# Redesigning a three-helix minibinder against a bacterial prolyl isomerase

The target is the peptidyl-prolyl cis-trans isomerase from *Chitinophaga caeni*.

Target sequence: MGMKRFVYLLLTVCLCATACKKEESGLYDSPAQASDYEAEIKAYIAKHDIKDVERDPSGIYYKIINPGTGQDAEVIGPDDIPTINFTLTSLDGEKVLNSSNGIPTNFNGRPLKDHIAGWQLGLRKIKKGGIIWLFIPPQYAFGDAGISGLVPANTALFSELKLIDF

Starting minibinder: NQQEILQALKKPIFKFSIQELEELEKDLQQMIKKYEKKLKKAKNDKEKEEKIKKIIKILSEIDEYVFFLLIHKKQQQQ

The structures and binding outcomes below were all computed from predicted interfaces; none has been measured in a laboratory.

## 1. K10Y and I13F

The first variant changed two helix 1 residues of the starting design, which served as the first baseline: K10Y and I13F. It was expected to bind about as well as the baseline, which stayed in place. K10 had only grazed the target's G146, while Y10 lay against the target's A145. At position 13, both isoleucine and phenylalanine rested on the target's V7. The likely reason for the small effect is that one greasy side chain replaced another at 13, and position 10 had little contact to lose.

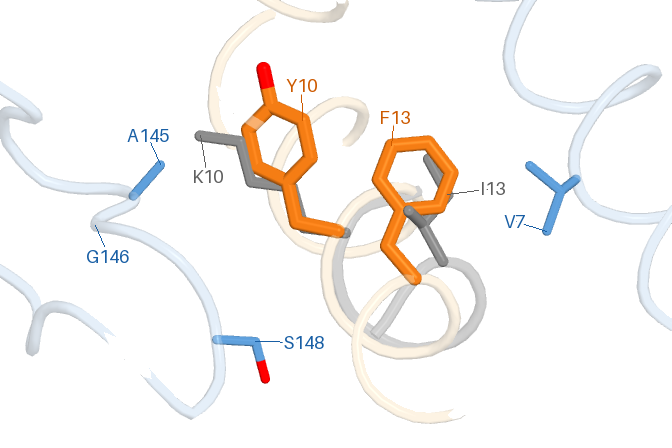
Close-up of K10Y and I13F near target residues V7, A145, G146 and S148, with the old side chains in gray, the new ones in orange and the target in blue. These views use one predicted model apiece and draw its polar contacts as dashes; the text goes by what most predictions agree on, which may be fewer bonds.

## 2. L9G, L24F, I62L and I71L

This variant combined L9G in helix 1, L24F in helix 2, and I62L and I71L in helix 3. It was expected to be a weaker binder, so the baseline was kept. In that baseline, L9 touched the target's V7, L10 and L11, L24 met Y8, I71 sat on F86, and I62 only brushed L11. The model did not place the variant clearly enough to show new contacts. Glycine has no side chain to cover the three target residues under L9, which may have contributed, but the four mutations were not separated.

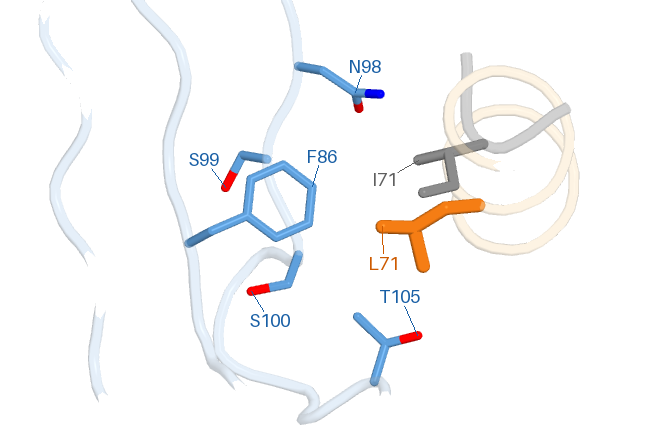
Close-up of I71L near target residues F86, N98, S99, S100 and T105.

## 3. L9I, K53Q and E64N

Here L9I in helix 1 was joined by K53Q and E64N in helix 3. Computed binding went down, and the baseline did not change. L9 had covered the target's V7, L10 and L11, E64 had lain against R110, and K53 had no lasting contact. The variant's own contacts could not be read with confidence. One plausible factor is that asparagine lacks the negative charge that suits the target's positive R110, though the loss cannot be assigned to E64N alone.

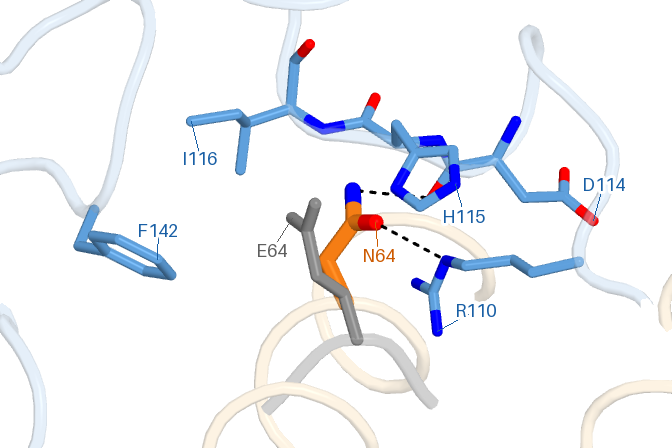
Close-up of E64N near target residues R110, D114, H115, I116 and F142.

## 4. Q2D, L69E, H72R and Q75F

The next variant carried Q2D near the start of helix 1, with L69E, H72R and Q75F along helix 3. It was expected to be a weaker binder than the baseline, which remained the starting design. There, Q2 skimmed the target's A17 and T18, L69 skimmed L150, H72 rested on L150, and the side chain of Q75 hydrogen-bonded to the backbone of S99. No dependable new contacts were modelled. Phenylalanine cannot make Q75's side-chain hydrogen bond, which may be part of the cost.

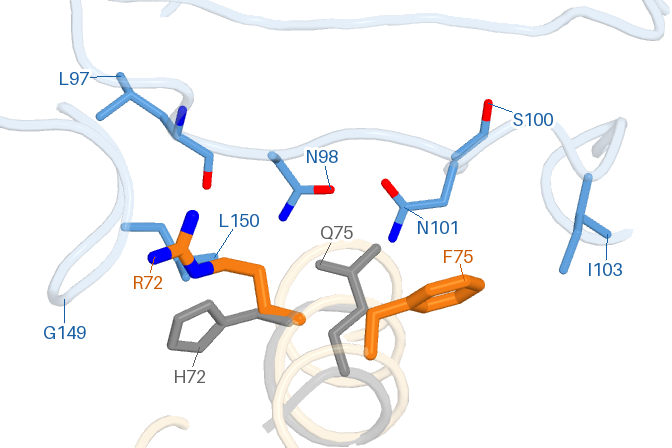
Close-up of Q75F and H72R, laid onto the earlier design's pose, near target residues L97, N98, S100, N101, I103, G149 and L150.

## 5. Q2L and Y65H

This variant paired Q2L in helix 1 with Y65H in helix 3. It was expected to be a much stronger binder, and both mutations were carried forward in a new baseline. Q2 had only skimmed the target's A17 and T18; L2 settled against C16 and A17. H65 kept the contact with the target's I147 but gave up Y65's hydrogen bond to the backbone of S148. Nearby, the binder's L6 gained contact with the target's V13. Leucine probably suits this nonpolar patch better than glutamine does, although the two mutations were never tested apart.

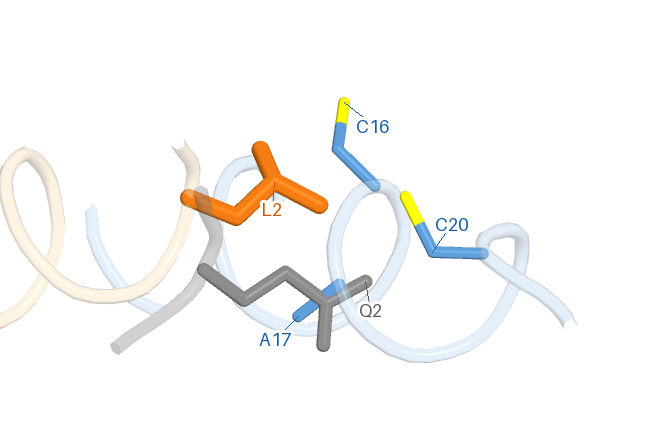
Close-up of Q2L, with the old binder laid onto the new pose, near target residues C16, A17 and C20.

## 6. Q7K, D63Q and H72Y

Q7K in helix 1 was tried with D63Q and H72Y in helix 3. Computed binding went up, and all three mutations joined the baseline. K7 kept Q7's contact with the target's A145 and added a salt bridge to D144. Q63 exchanged D63's salt bridge with R110 for a hydrogen bond, while Y72 stayed on L150 as H72 had. The new pairing of opposite charges at K7 is a reasonable partial explanation, but the three mutations arrived together.

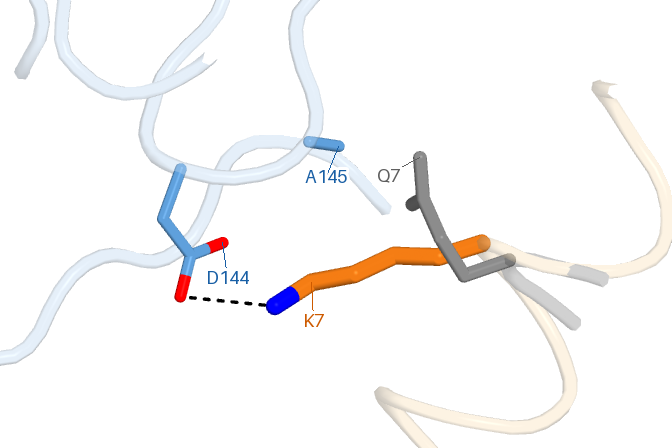
Close-up of Q7K near target residues D144 and A145.

## 7. K11S, K51T and Q75Y

This variant held K11S in helix 1, with K51T and Q75Y in helix 3. It was expected to be a weaker binder, and the baseline stood. S11 grazed the target's S148 just as K11 had, and T51 moved from T18 to A19. Y75 lost Q75's hydrogen bond to the backbone of S99 but lay against N101 and I103, and its own backbone bonded to N101. With contacts both lost and gained, the model does not clearly explain the drop.

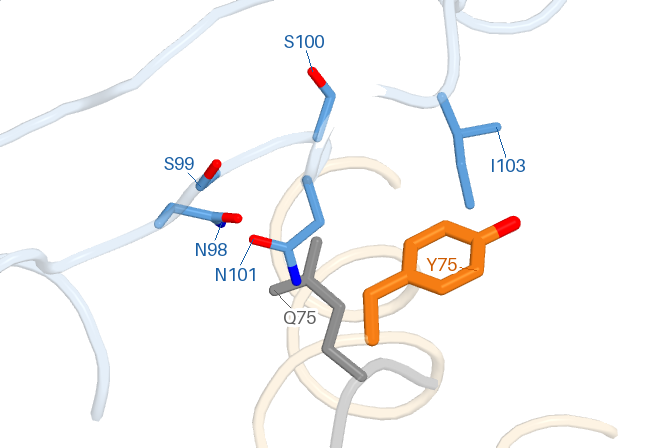
Close-up of Q75Y near target residues N98, S99, S100, N101 and I103.

## 8. I5T, E64I and F68N

I5T in helix 1 was combined with E64I and F68N in helix 3. The variant was expected to be a much weaker binder, so the baseline was retained. There, I5 met the target's V13, and E64 touched R110 and hydrogen-bonded to Y28 and the backbone of I116. F68 was surrounded by F86, L88, F107, W119, F142 and I147. The variant's contacts were not resolved. Small, polar asparagine is a poor match for that largely aromatic pocket, a likely but unisolated cause.

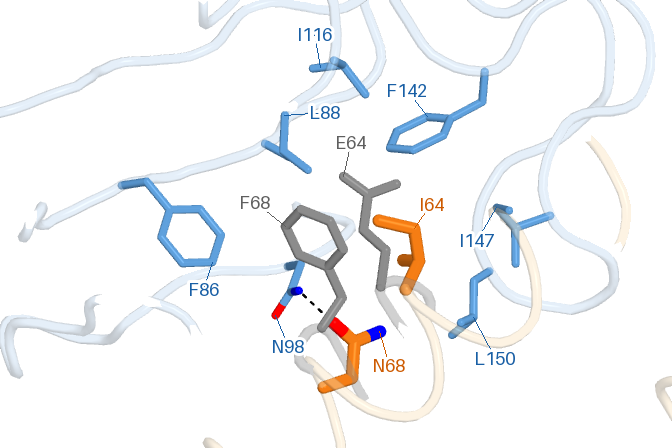
Close-up of F68N and E64I near target residues F86, L88, N98, I116, F142, I147 and L150.

## 9. K7R, P12E, E20K and E64V

The four mutations here were K7R and P12E in helix 1, E20K in helix 2 and E64V in helix 3. Computed binding fell sharply, leaving the baseline in place. R7 merely grazed the target's D144 and A145, without K7's salt bridge. E12 still touched F6, but K20 lost E20's contact with M3. V64 stayed against R110 without E64's hydrogen bonds to Y28 and the backbone of I116. Valine's side chain cannot form such bonds, which probably accounts for some of the loss.

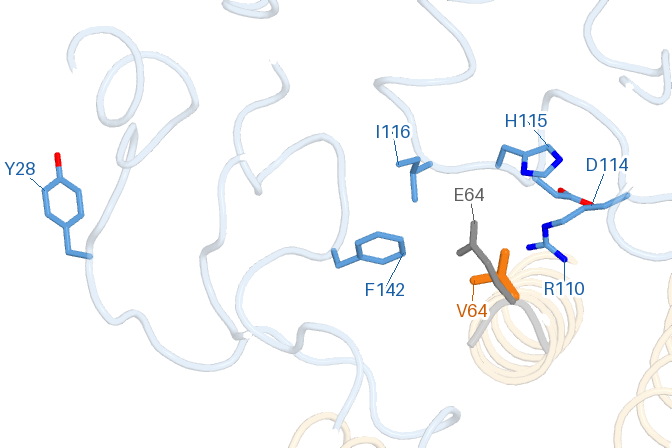
Close-up of E64V near target residues Y28, R110, D114, H115, I116 and F142.

## 10. Q29R and F67Y

Q29R in helix 2 was tested with F67Y in helix 3. This variant was expected to bind about as well as the baseline, which was not replaced. R29 formed a hydrogen bond to the backbone of the target's N108, which Q29 had only grazed. Y67 bonded to T105 and kept F67's contacts with F107 and N108, but not the one with R110. Tyrosine retains an aromatic ring, which may be why the swap was tolerated.

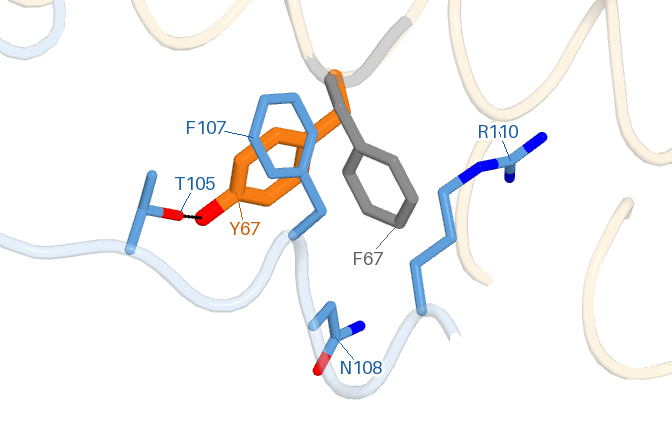
Close-up of F67Y near target residues T105, F107, N108 and R110.

## 11. K51R and E61I

Both mutations, K51R and E61I, were in helix 3. Computed binding was essentially level with the baseline, which was kept. R51 rested on the target's T18 as K51 had. E61 had touched G26, L27 and Y28 and hydrogen-bonded to the backbone of L27, whereas I61 only skimmed R110. The modelled loss at 61 came with no visible penalty, so those contacts may contribute little.

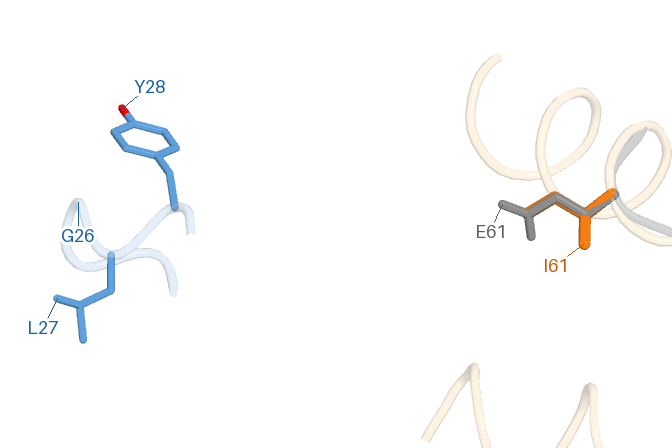
Close-up of E61I near target residues G26, L27 and Y28.

## 12. N1Q, F14Y and I71K

This variant brought together N1Q in the leading loop, F14Y in helix 1 and I71K in helix 3. It was expected to be a much weaker binder, and the baseline was unchanged. N1 had no steady contact, F14 lay against the target's S148 and G149, and I71 sat on F86 and F107. No trustworthy new contacts emerged. Lysine would bring a charge to the two aromatic residues under I71, a plausible source of trouble, though F14Y was changed as well.

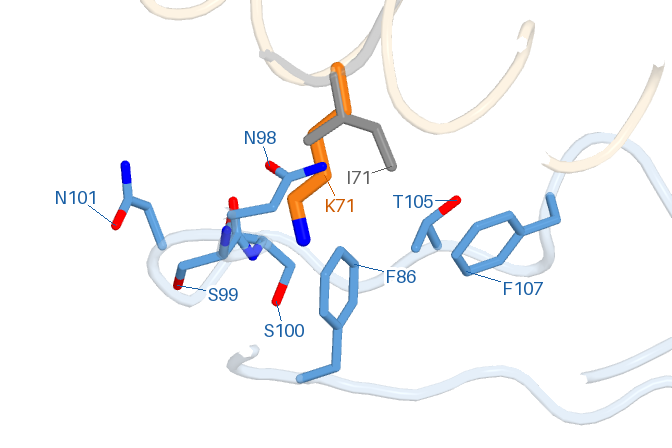
Close-up of I71K, laid onto the earlier design's pose, near target residues F86, N98, S99, S100, N101, T105 and F107.

## 13. K7Q, E20Q and E64R

K7Q in helix 1, E20Q in helix 2 and E64R in helix 3 made up the next variant. Computed binding dropped steeply, and the baseline held. K7 had a salt bridge with the target's D144, E20 touched M3, and E64 met R110 while bonding to Y28 and the backbone of I116. The replacements had no clear modelled placement. Arginine at 64 would put positive charge near the target's positive R110, so repulsion is one likely contributor among the three mutations.

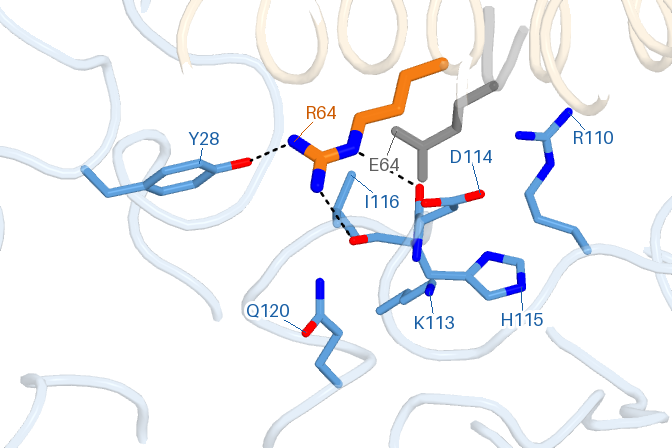
Close-up of E64R near target residues Y28, R110, K113, D114, H115, I116 and Q120.

## 14. L9I, Q30E, E36R and L69Y

The mutations were L9I in helix 1, Q30E and E36R in helix 2, and L69Y in helix 3. This variant was expected to be a stronger binder, and all four became part of the baseline. I9 kept L9's contacts with the target's F6, L9, L10 and V13, and position 30 remained without steady contact. R36 gained a salt bridge with D114. Y69 stayed on I147 and L150 and added a hydrogen bond to the backbone of S148. These new polar contacts may explain the gain, even though K7 lost its salt bridge with D144.

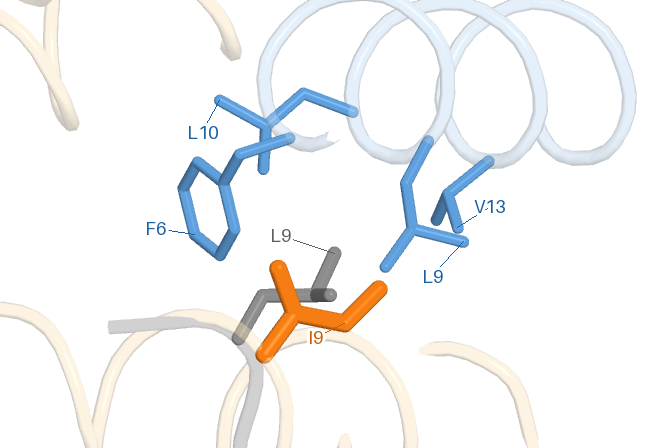
Close-up of L9I near target residues F6, L9, L10 and V13.

## 15. I5T and F67Y

I5T in helix 1 was paired with F67Y in helix 3. The variant was expected to bind about as well as the baseline, which stayed. T5 still touched the target's V13. Y67 bonded to T105 and rested on T105 and F107, giving up F67's contacts with N108 and R110. Both positions kept part of their old contact, which may be why little changed.

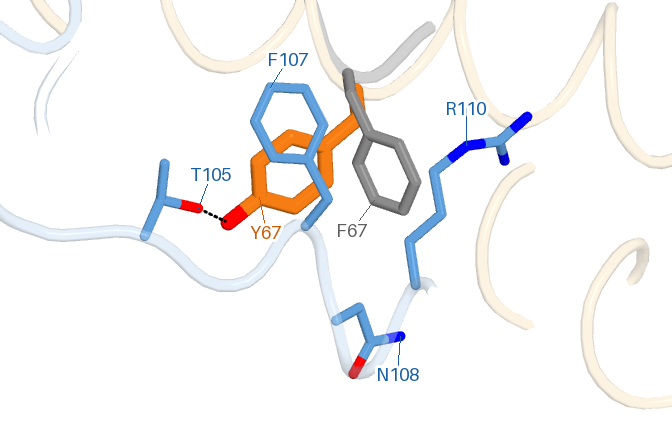
Close-up of F67Y near target residues T105, F107, N108 and R110.

## 16. D27T, E64R, F68G and I71V

This variant joined D27T in helix 2 to E64R, F68G and I71V in helix 3. It was expected to be a much weaker binder, and the baseline was kept. D27 had touched the target's V7, E64 had met R110, I71 had covered F86 and F107, and F68 had filled its pocket. The new contacts were unclear. Glycine would leave that pocket without a side chain, probably a substantial loss, but three other mutations came with it.

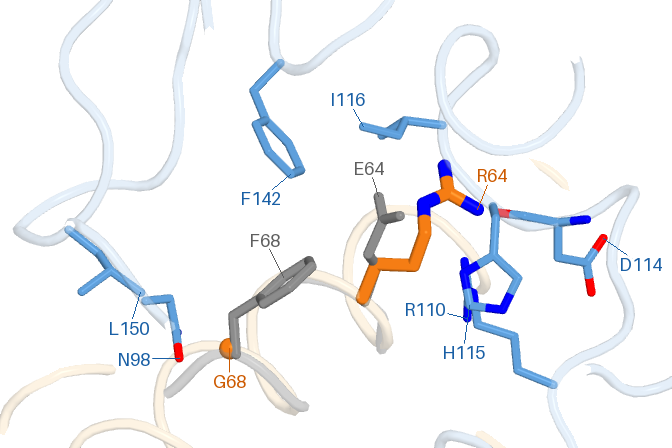
Close-up of F68G and E64R, laid onto the earlier design's pose, near target residues N98, R110, D114, H115, I116, F142 and L150.

## 17. Q29R, F67Y and F68H

Q29R in helix 2 was combined with F67Y and F68H in helix 3. Computed binding went down severely, so the baseline again survived. Q29 had bonded to the target's N108, F67 had touched F107, N108 and R110, and F68 had occupied its pocket. No clear replacement contacts were modelled. Q29R and F67Y together had made little difference on an earlier baseline, so F68H is the likelier cause; histidine is smaller and more polar than phenylalanine.

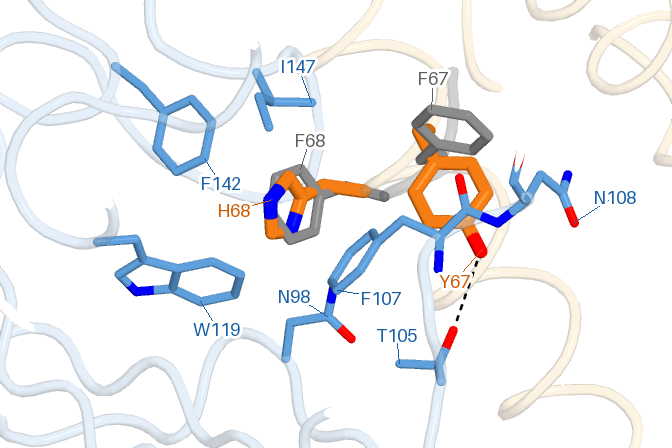
Close-up of F68H and F67Y near target residues N98, T105, F107, N108, W119, F142 and I147.

## The best design

The overall best was the variant from trial 14, expected to be a much stronger binder than the starting design. It carried Q2L, Q7K, L9I, Q30E, E36R, D63Q, Y65H, L69Y and H72Y.

Final minibinder: NLQEILKAIKKPIFKFSIQELEELEKDLQEMIKKYRKKLKKAKNDKEKEEKIKKIIKILSEIQEHVFFYLIYKKQQQQ

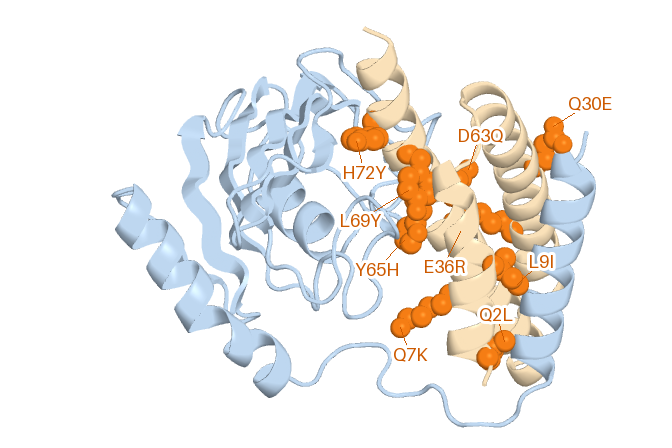
The whole final complex, with the target in pale blue, the binder in pale orange and the side chains that differ from the start as orange spheres.

## What this target wants from a binder

The predictions favor a large aromatic side chain at binder position 68, facing the target's F86, L88, F107, W119, F142 and I147. Asparagine, glycine and histidine there all appeared in much weaker variants, with histidine the best isolated. Position 67 accepted phenylalanine or tyrosine.

Position 64 seems to want glutamate beside the target's R110: asparagine, isoleucine, valine and arginine all came with losses, though always alongside other mutations. Isoleucine at 71 has similar, equally shared support over leucine, valine and lysine. Glutamine at 75 fared better than phenylalanine or tyrosine, again in combinations.

Along helix 1, the predictions favor leucine at 2 and a branched or straight greasy residue at 9, where isoleucine was part of the best design. Position 5 tolerated threonine. Arginine at 36, opposite the target's D114, and tyrosine at 69 came with a gain, but their separate shares are unknown.

What to avoid, on this evidence, is shrinking or polarizing the side chain at 68, placing positive charge at 64, or putting charge on the nonpolar surface under 71.